Reading a nanobody against an immunity repressor, one change at a time

The most distinctive feature of this site is an arginine on the target, held between two acidic side chains of the binder. The target is the immunity repressor, a type of phage protein that keeps a resident virus dormant. The binder is a nanobody, a single antibody domain that makes contact mainly through three loops, CDR1, CDR2 and CDR3.

Target sequence: MTSRPTPSFAAWLTGEMRRVGYDPAERGGAARFARDTELNPAILSRLLRDKGTADIQTCRVLARRLGHTVPQVLAAAGLIAPDEADASPEPREYSRREHIAALVGDDPDAQEAVIALLRALKKWAS
Starting binder sequence: QVQLVESGGGLVQAGGSLRLSCTASGRTYSLLTMAWFRQAPGKEREFLATVYWDDGEAYYMDSVKGRFTISRDKGKNTVYLQMDSLKPEDTAVYYCTARTYSRFGKEYWGQGTQVTVSS

A model of the two together, with the target as the first chain:
Amino acid sequence: MTSRPTPSFAAWLTGEMRRVGYDPAERGGAARFARDTELNPAILSRLLRDKGTADIQTCRVLARRLGHTVPQVLAAAGLIAPDEADASPEPREYSRREHIAALVGDDPDAQEAVIALLRALKKWAS
Amino acid sequence: QVQLVESGGGLVQAGGSLRLSCTASGRTYSLLTMAWFRQAPGKEREFLATVYWDDGEAYYMDSVKGRFTISRDKGKNTVYLQMDSLKPEDTAVYYCTARTYSRFGKEYWGQGTQVTVSS
């Protein structure tokens, strides 16, 4: 028994926009979304009709506004495989990296220095 | 798997306030967003607000902007919806949702909590 087909990007995008209060089938819905996200209205219109491919900047905007990661949007667009969208690290490592970033900021050198110290003290499970 | 449990619903008079809570459990280490929806009898489910787990940035439906405030407490894995100036049309079942960094952008839903606003 085959599963249901993966929706097209336009179908996916329509559902996600409706989820957050922008119905493209209603007059002005897509225009309001384009205005509120500062997307080019012509680009959004083409994407909603499966007439083109979102560039990386458009994917970033969509991800942030719709509550997704960029890889999740890329997978919805068929640009990467769905399992490539799930690039989460091991749960313990991900949580520790998030906590380290909260303590020392977004500086990657500082973060890696703390991680290296924790490894030397045998406090890092990697 | 993420499990979501809403609380704080109840009966309140018009003009009143209510605070809803939703606590996430299970694989909560990669929460991306949490959000609130509601569904009134005979109506489609309606998005209200969402909050990003990392920085607390929030987005609101125009109909509730200025009256509802979404917030989160990362230490308790809990999202809140502060509802002020309630109106009878806010009567609905309120649902908490969550999305994680897990593949496919899967969305998890709570069972809902009833809010009833009497005139």

Residues are numbered sequentially along each chain as shown, not by an antibody scheme. The arginine is R64 of the target, and in the starting design D55 and E57 of CDR2 form salt bridges with it, while Y52 lies against it and hydrogen-bonds to the backbone around it. CDR3 covers the rest of the site: R99 pairs with the target's E16, E107 with R19 and R103 with D86, while F104 rests on P82. Nothing here is measured: the structures are modelled, and each effect is judged by comparing how a structure prediction model scores the interfaces. Each variant is compared with the baseline, the best design so far.

The first variant shortens an acid near the end of CDR3. In the baseline, E107 forms a salt bridge with R19 of the target. Change: E107D. Predicted effect on the binder's hold on the target: neither tighter nor looser, so the baseline stays. D107 has no lasting contact with the target, while the binder's R103 picks up a salt bridge with D83. Aspartate keeps the charge but is shorter, which probably explains the lost reach; the new pairing may offset it.

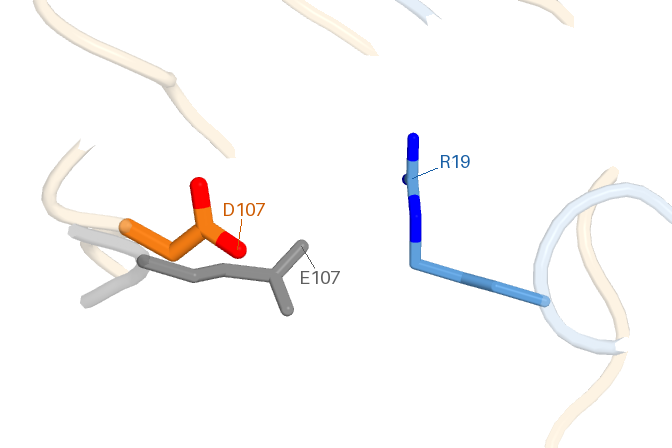
E107D beside the target's R19, with the old side chain gray, the new one orange and the target's residue blue. In every panel, a dashed line is a polar contact in that particular model; the text goes by what most predictions agree on, which may be fewer bonds.

Y59 sits in CDR2, where its ring rests against R65 of the target. Mutant Y59Q; binding to the target is predicted to be diminished, and the change is dropped. The model can no longer place Q59 with confidence. Glutamine is polar and has no ring, so it likely makes a poorer cover for the long arginine side chain.

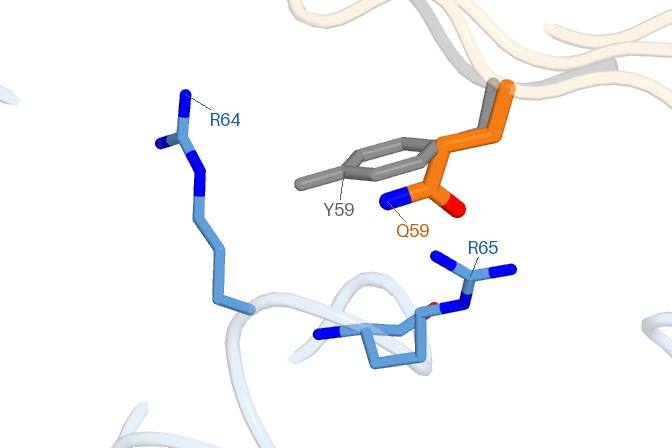
Y59Q beside the target's R64 and R65.

F104, in CDR3, lies on P82 of the target. Binding was evaluated for F104L, which is predicted to help by a large margin; leucine joins the baseline. L104 still covers P82, and its backbone now hydrogen-bonds to D86, though the backbone bond from S102 to Q72 goes. A smaller side chain that is still greasy seems to suit this spot, but the contacts alone don't account for so large a gain.

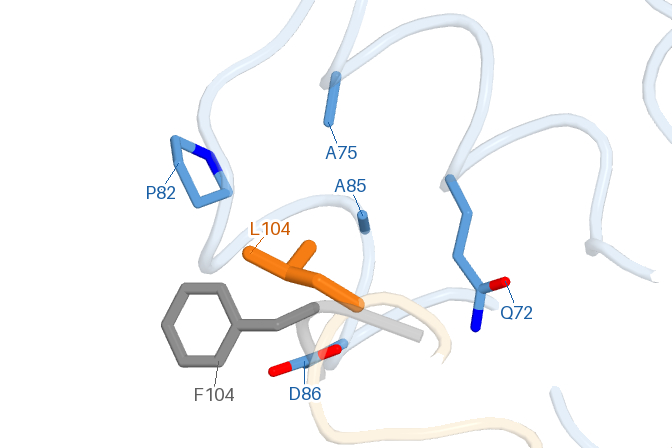
F104L beside the target's Q72, A75, P82, A85 and D86.

Y52, in the middle of CDR2, rests on R64, and its side chain hydrogen-bonds to the backbone of A63 and R64. One would expect the Y52N variant, compared with the baseline, to bind the target more weakly, so tyrosine stays. N52 still leans on R64 but loses both backbone bonds, and T100 loses its own to Q72. New contacts appear, with Y29 on P91, T33 on G67 and D54 paired with R64, yet they don't seem to make up the difference. Asparagine is probably too small to do tyrosine's work.

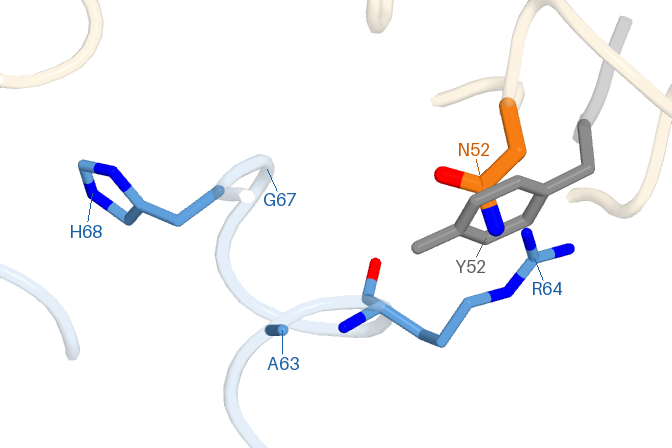
Y52N beside the target's A63, R64, G67 and H68.

The next variant touches all three regions. L32 of CDR1 lies on H68 and T69; Y52 holds R64 and the nearby backbone; R99 of CDR3 pairs with E16, rests on R19 and H68, and hydrogen-bonds to H68 and to the backbone of L66. CDR1 to CDR3, L32V + Y52F + R99T in the binder — predicted to weaken binding to the target severely, and none is kept. All three new residues lose a dependable position. Threonine has no charge to offer E16, which may matter most, but the variant can't separate the three changes.

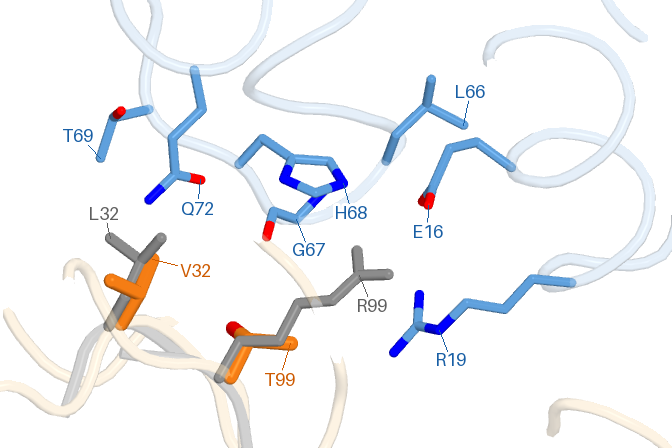
R99T and L32V beside the target's E16, R19, L66, G67, H68, T69 and Q72.

The next change returns to Y52 alone, with its hold on R64 and its bonds to the backbone of A63 and R64. Checked Y52D in silico; it looks like a severe binder downgrade, and the baseline is unchanged. D52 has no reliable placement in the model. An acid might be expected to welcome R64, but D55 and E57 already serve that arginine, and the short aspartate probably can't replace tyrosine's broad contact.

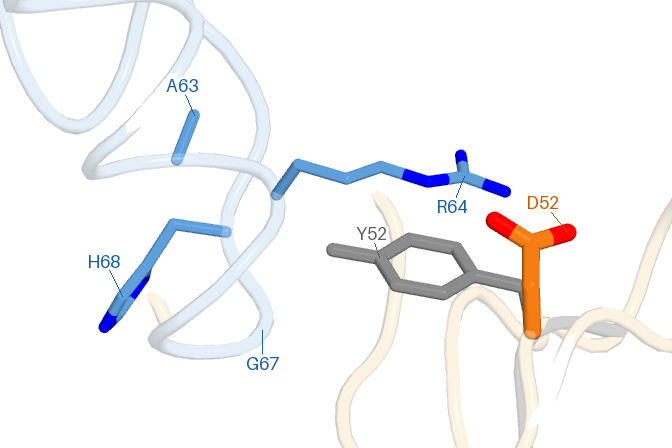
Y52D beside the target's A63, R64, G67 and H68.

Four positions change together next. Y52 has the contacts just described, E57 forms a salt bridge with R64, Y59 lies on R65, and R103 makes a backbone hydrogen bond to D86. Change: Y52F + E57N + Y59L + R103K. Predicted effect on the binder's hold on the target: looser, so all four are set aside. F52 rests on R64 and G67 without tyrosine's hydrogen bonds, N57 only grazes R64, L59 still covers R65, and K103 keeps the backbone bond. The likeliest losses are the charge at 57 and the hydroxyl at 52, though their shares can't be told apart.

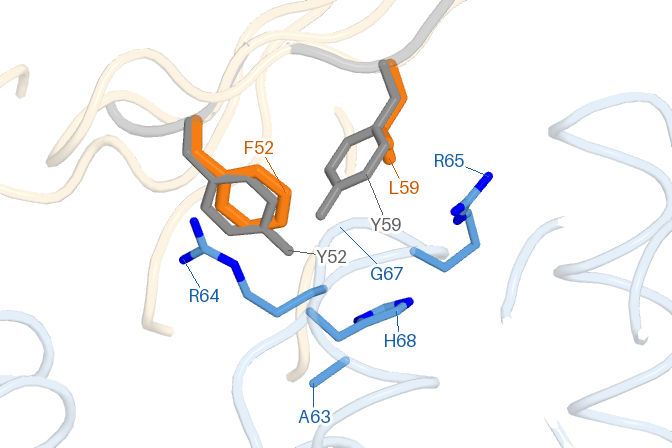
Y52F and Y59L beside the target's A63, R64, R65, G67 and H68.

Position 52 is tested again, with tyrosine still on R64 and bonded to the backbone of A63 and R64. Mutant Y52E; the target binding is predicted to be greatly diminished, and tyrosine remains. The model gives E52 no settled position. Glutamate is longer than aspartate, so reach alone is unlikely to be the difficulty; a third acid beside D55 and E57 may simply be unwelcome.

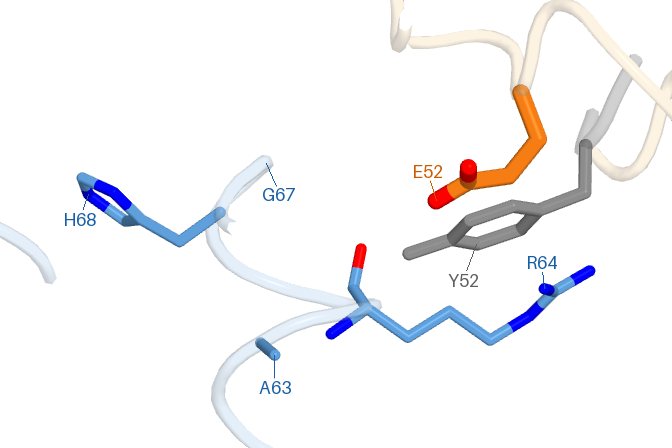
Y52E beside the target's A63, R64, G67 and H68.

S30, in CDR1, has no lasting contact with the target. Binding was evaluated for S30L, which is predicted neither to help nor to hurt, and serine stays. L30 comes only within slight touch of S88. A greasy side chain gains little where it finds so little surface to cover, which probably explains the flat result.

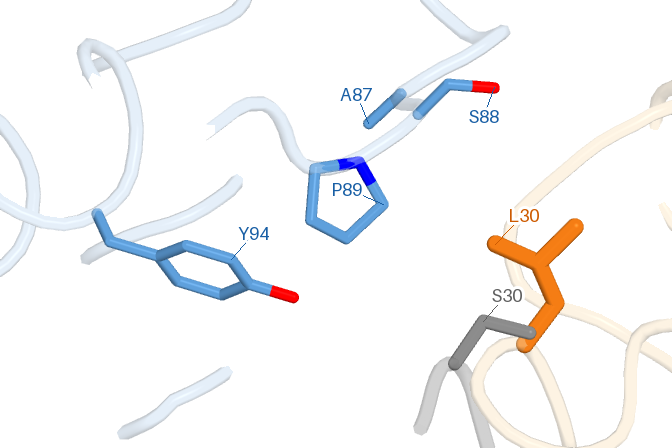
S30L beside the target's A87, S88, P89 and Y94.

The next variant changes three tyrosines. Y29 of CDR1 has no steady contact, Y59 rests on R65, and Y101 of CDR3 lies on T69 while its backbone bonds to Q72. One would expect the Y29F + Y59W + Y101R variant, compared with the baseline, to bind the target more tightly, and all three changes are carried forward. F29 now lies against Y94 and E98, W59 keeps to R65, R101 keeps both of its predecessor's contacts, and L104 also reaches D86. The added aromatic contact at 29 may contribute, but no single change can be given the credit.

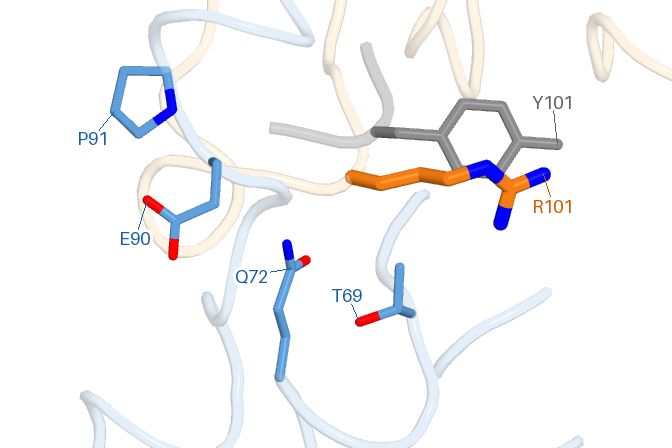
Y101R beside the target's T69, Q72, E90 and P91.

In the new baseline, Y52 lies on R64, S102 lightly touches Q72, D86 and S88, R103 makes its backbone bond to D86, and E107 rests on R19 and pairs with it. CDR2 and CDR3, Y52R + S102M + R103D + E107D in the binder — predicted to strengthen binding to the target, and all four are kept. The R52 side chain hydrogen-bonds to the backbone of A63 and H68 and lies along R64 despite their like charges. M102 covers part of D86, D103 keeps the backbone bond although its own charge sits near that acid, and D107 pairs with R19. L32 also settles on T69 and T33 on G67. The new bonds from R52 are a plausible source of the gain, though the four changes come as a set.

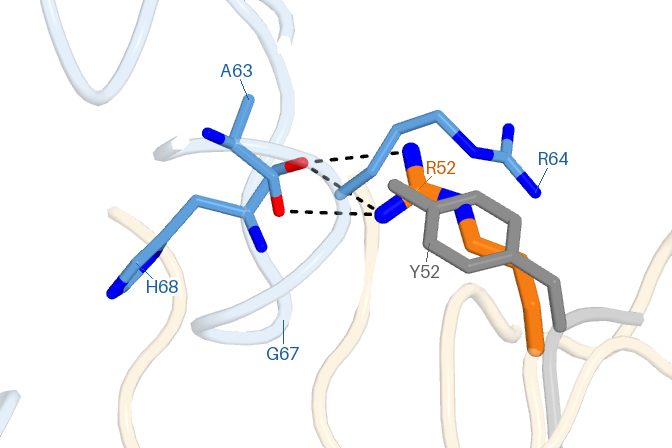
Y52R beside the target's A63, R64, G67 and H68.

Three CDR3 positions change next. T97 brushes R19, L104 covers P82 and makes a backbone bond to D86, and D107 forms a salt bridge with R19. Checked T97M + L104I + D107F in silico; it looks like a severe binder downgrade, and none is adopted. All three new side chains lose a trustworthy placement. Phenylalanine can't supply the negative charge that R19 had at 107, a likely part of the loss, but the shares of the other two remain unknown.

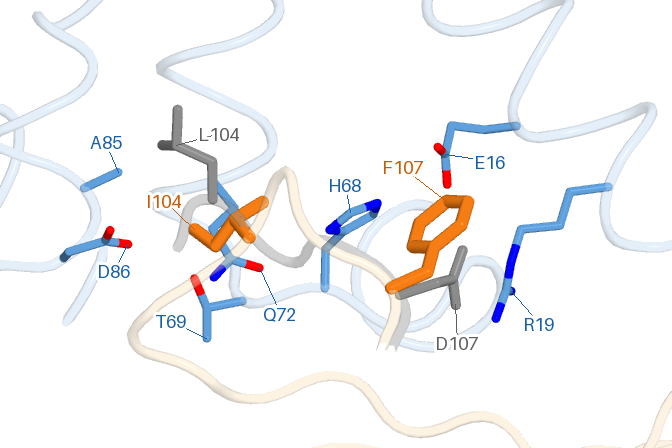
L104I and D107F beside the target's E16, R19, H68, T69, Q72, A85 and D86.

E57 pairs with R64, D103 makes a backbone bond to D86, and L104 rests on P82 with a backbone bond to the same D86. Change: E57A + D103R + L104V. Predicted effect on the binder's hold on the target: looser, and the baseline stands. A57 hardly meets R64, R103 has only faint contact with Q72 and D86, and V104 moves onto Q72, A85 and D86, keeping its backbone bond but leaving P82. Alanine removes a charge that faced R64, which probably costs something, though the changes are not separated.

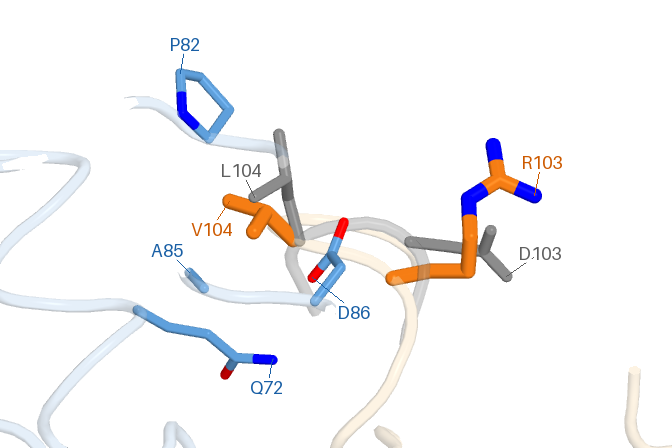
L104V and D103R beside the target's Q72, P82, A85 and D86.

In the baseline, W59 spans R64 and R65, L104 has its P82 and D86 contacts, and G105 lightly touches H68 and Q72. Mutant W59Y + L104V + G105P; the target binding is predicted to be diminished, so all three are discarded. Y59 covers only R65, V104 shifts to Q72, and P105 has no steady contact. R99 also leaves H68, and D103 loses its backbone bond to D86. Proline is rigid where glycine is flexible, so the loop may be disturbed, but valine could equally share the blame.

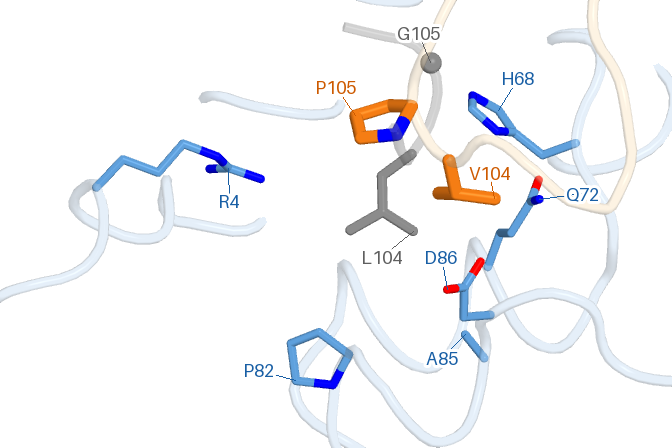
L104V and G105P beside the target's R4, H68, Q72, P82, A85 and D86.

R52 bonds to the backbone of A63 and H68 and lies along R64, D55 pairs with R64, T97 grazes R19, and L104 holds P82 and D86. Binding was evaluated for R52P + D55H + T97I + L104D, which is predicted to hurt binding badly; nothing is carried over. None of the four replacements has a dependable position. Proline lacks arginine's hydrogen-bonding side chain, histidine lacks the acid that faced R64, and aspartate is a poor partner for a greasy proline, so several losses probably add up.

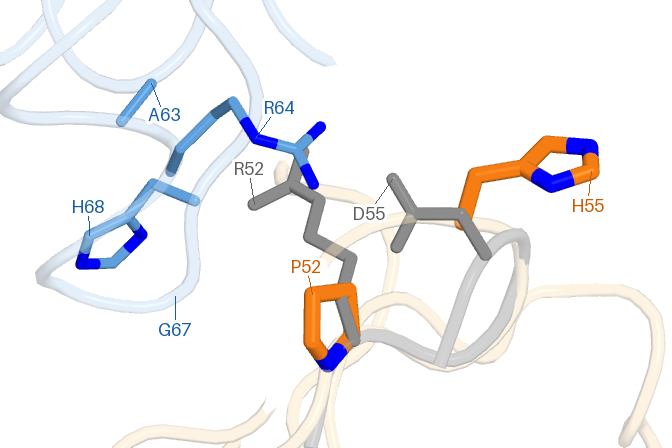
R52P and D55H beside the target's A63, R64, G67 and H68.

E57 pairs with R64, W59 covers R64 and R65, and L104 lies on P82 with its backbone bonded to D86. One would expect the E57D + W59Y + L104P variant, compared with the baseline, to bind the target just as tightly, so the baseline is retained. D57 keeps the salt bridge, as its unchanged charge would suggest, Y59 covers R65, and P104 turns to Q72. The whole pose shifts: F29 meets Y94 and M61 meets Y22, while D62 comes near the like-charged D36. R99 loses H68, T100 its bond to Q72, and R101 its place on T69. The contacts don't explain why the balance comes out even.

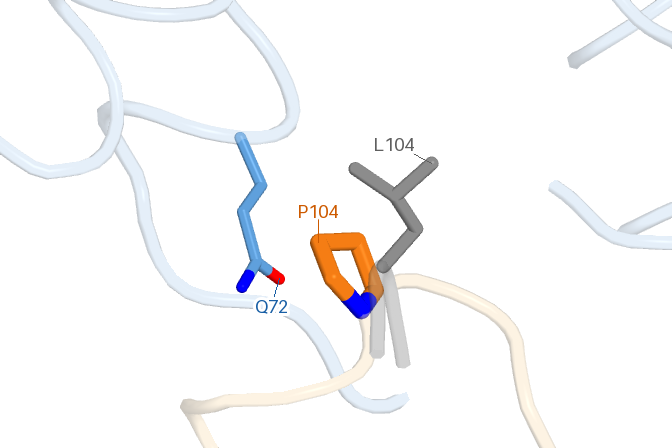
L104P beside the target's Q72.

T100 makes a backbone hydrogen bond to Q72, M102 lies on D86, and G105 has slight contact with H68 and Q72. CDR3, T100L + M102N + G105S in the binder — predicted to weaken binding to the target greatly, and none is kept. L100 and N102 are left with faint contacts, S105 with none that lasts. R99 leaves R19 and D103 loses its backbone bond to D86, while L104 gains Q72, M61 gains Y22 and D62 nears D36. Asparagine is shorter and more polar than methionine and probably covers less surface, but the loss belongs to the set.

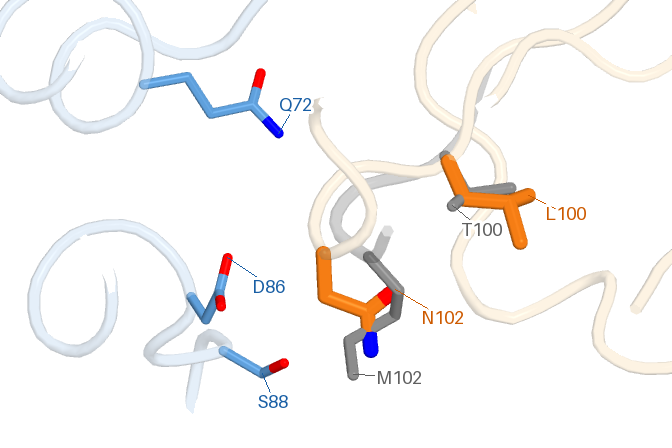
M102N and T100L beside the target's Q72, D86 and S88.

W59 alone changes next; its broad ring system lies across R64 and R65. Checked W59Q in silico; it looks like a severe binder downgrade, and tryptophan stays. Q59 has no steady contact, the pose shifts, L32 leaves T69, and R52 loses its bonds to the backbone of A63 and H68. As with the earlier glutamine at this position, the likely reason is the loss of a flat aromatic surface over the arginines.

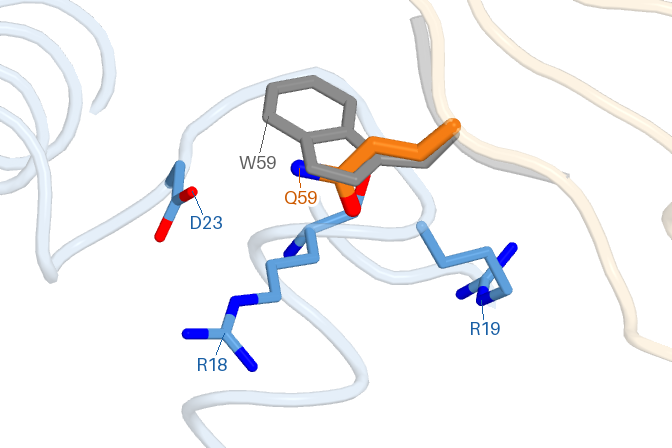
W59Q beside the target's R18, R19 and D23.

The best design is therefore the one that carries F104L, then Y29F + Y59W + Y101R, then Y52R + S102M + R103D + E107D. It is predicted to bind far more tightly than the starting design, and the model is confident of its interface. Whether it binds in reality is unknown.

Final binder sequence: QVQLVESGGGLVQAGGSLRLSCTASGRTFSLLTMAWFRQAPGKEREFLATVRWDDGEAWYMDSVKGRFTISRDKGKNTVYLQMDSLKPEDTAVYYCTARTRMDLGKDYWGQGTQVTVSS

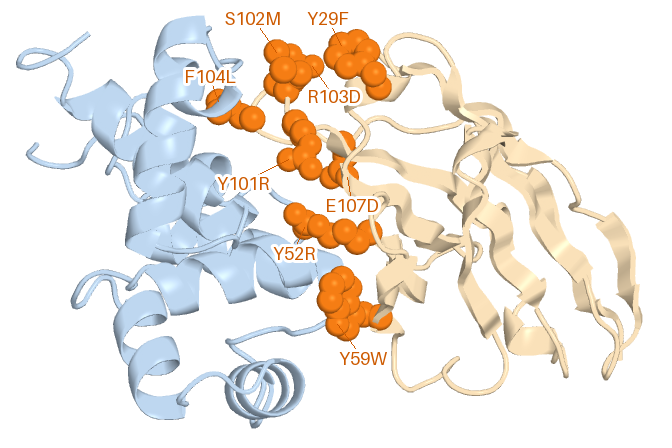
The whole final complex, with the target in pale blue, the binder in pale orange and the side chains that differ from the start as orange spheres.

What this target wants, as far as the predictions show, is a CDR2 built around R64 and R65. Position 59 favors a large aromatic: tyrosine and tryptophan both serve, and glutamine fails on its own in two different baselines. Position 52 favors a side chain that both lies on R64 and bonds to the nearby backbone. Tyrosine does this, and arginine does it within a successful set; asparagine, aspartate and glutamate each fail alone, so an extra acid here is best avoided. Positions 55 and 57 appear to need their acids for R64. Aspartate at 57 is tolerated in a set that breaks even, while the sets that remove either charge all lose.

In CDR3, position 104 favors leucine over phenylalanine, the clearest single gain. Isoleucine, valine and aspartate appear there only in losing sets, and proline in one that breaks even, so their own effects stay uncertain. R99, with its many contacts around E16 and H68, looks worth keeping, though its loss was tested only in company. Position 107 accepts either acid facing R19, and phenylalanine there belongs to a losing set. Methionine at 102 and the backbone bonds to Q72 and D86 go with the best design, but none is proven on its own. The predictions favor aromatic cover for the arginines, acids where R64 and R19 can meet them, and a modest greasy side chain at P82. They give little reason to spend changes on position 30, where leucine made no difference.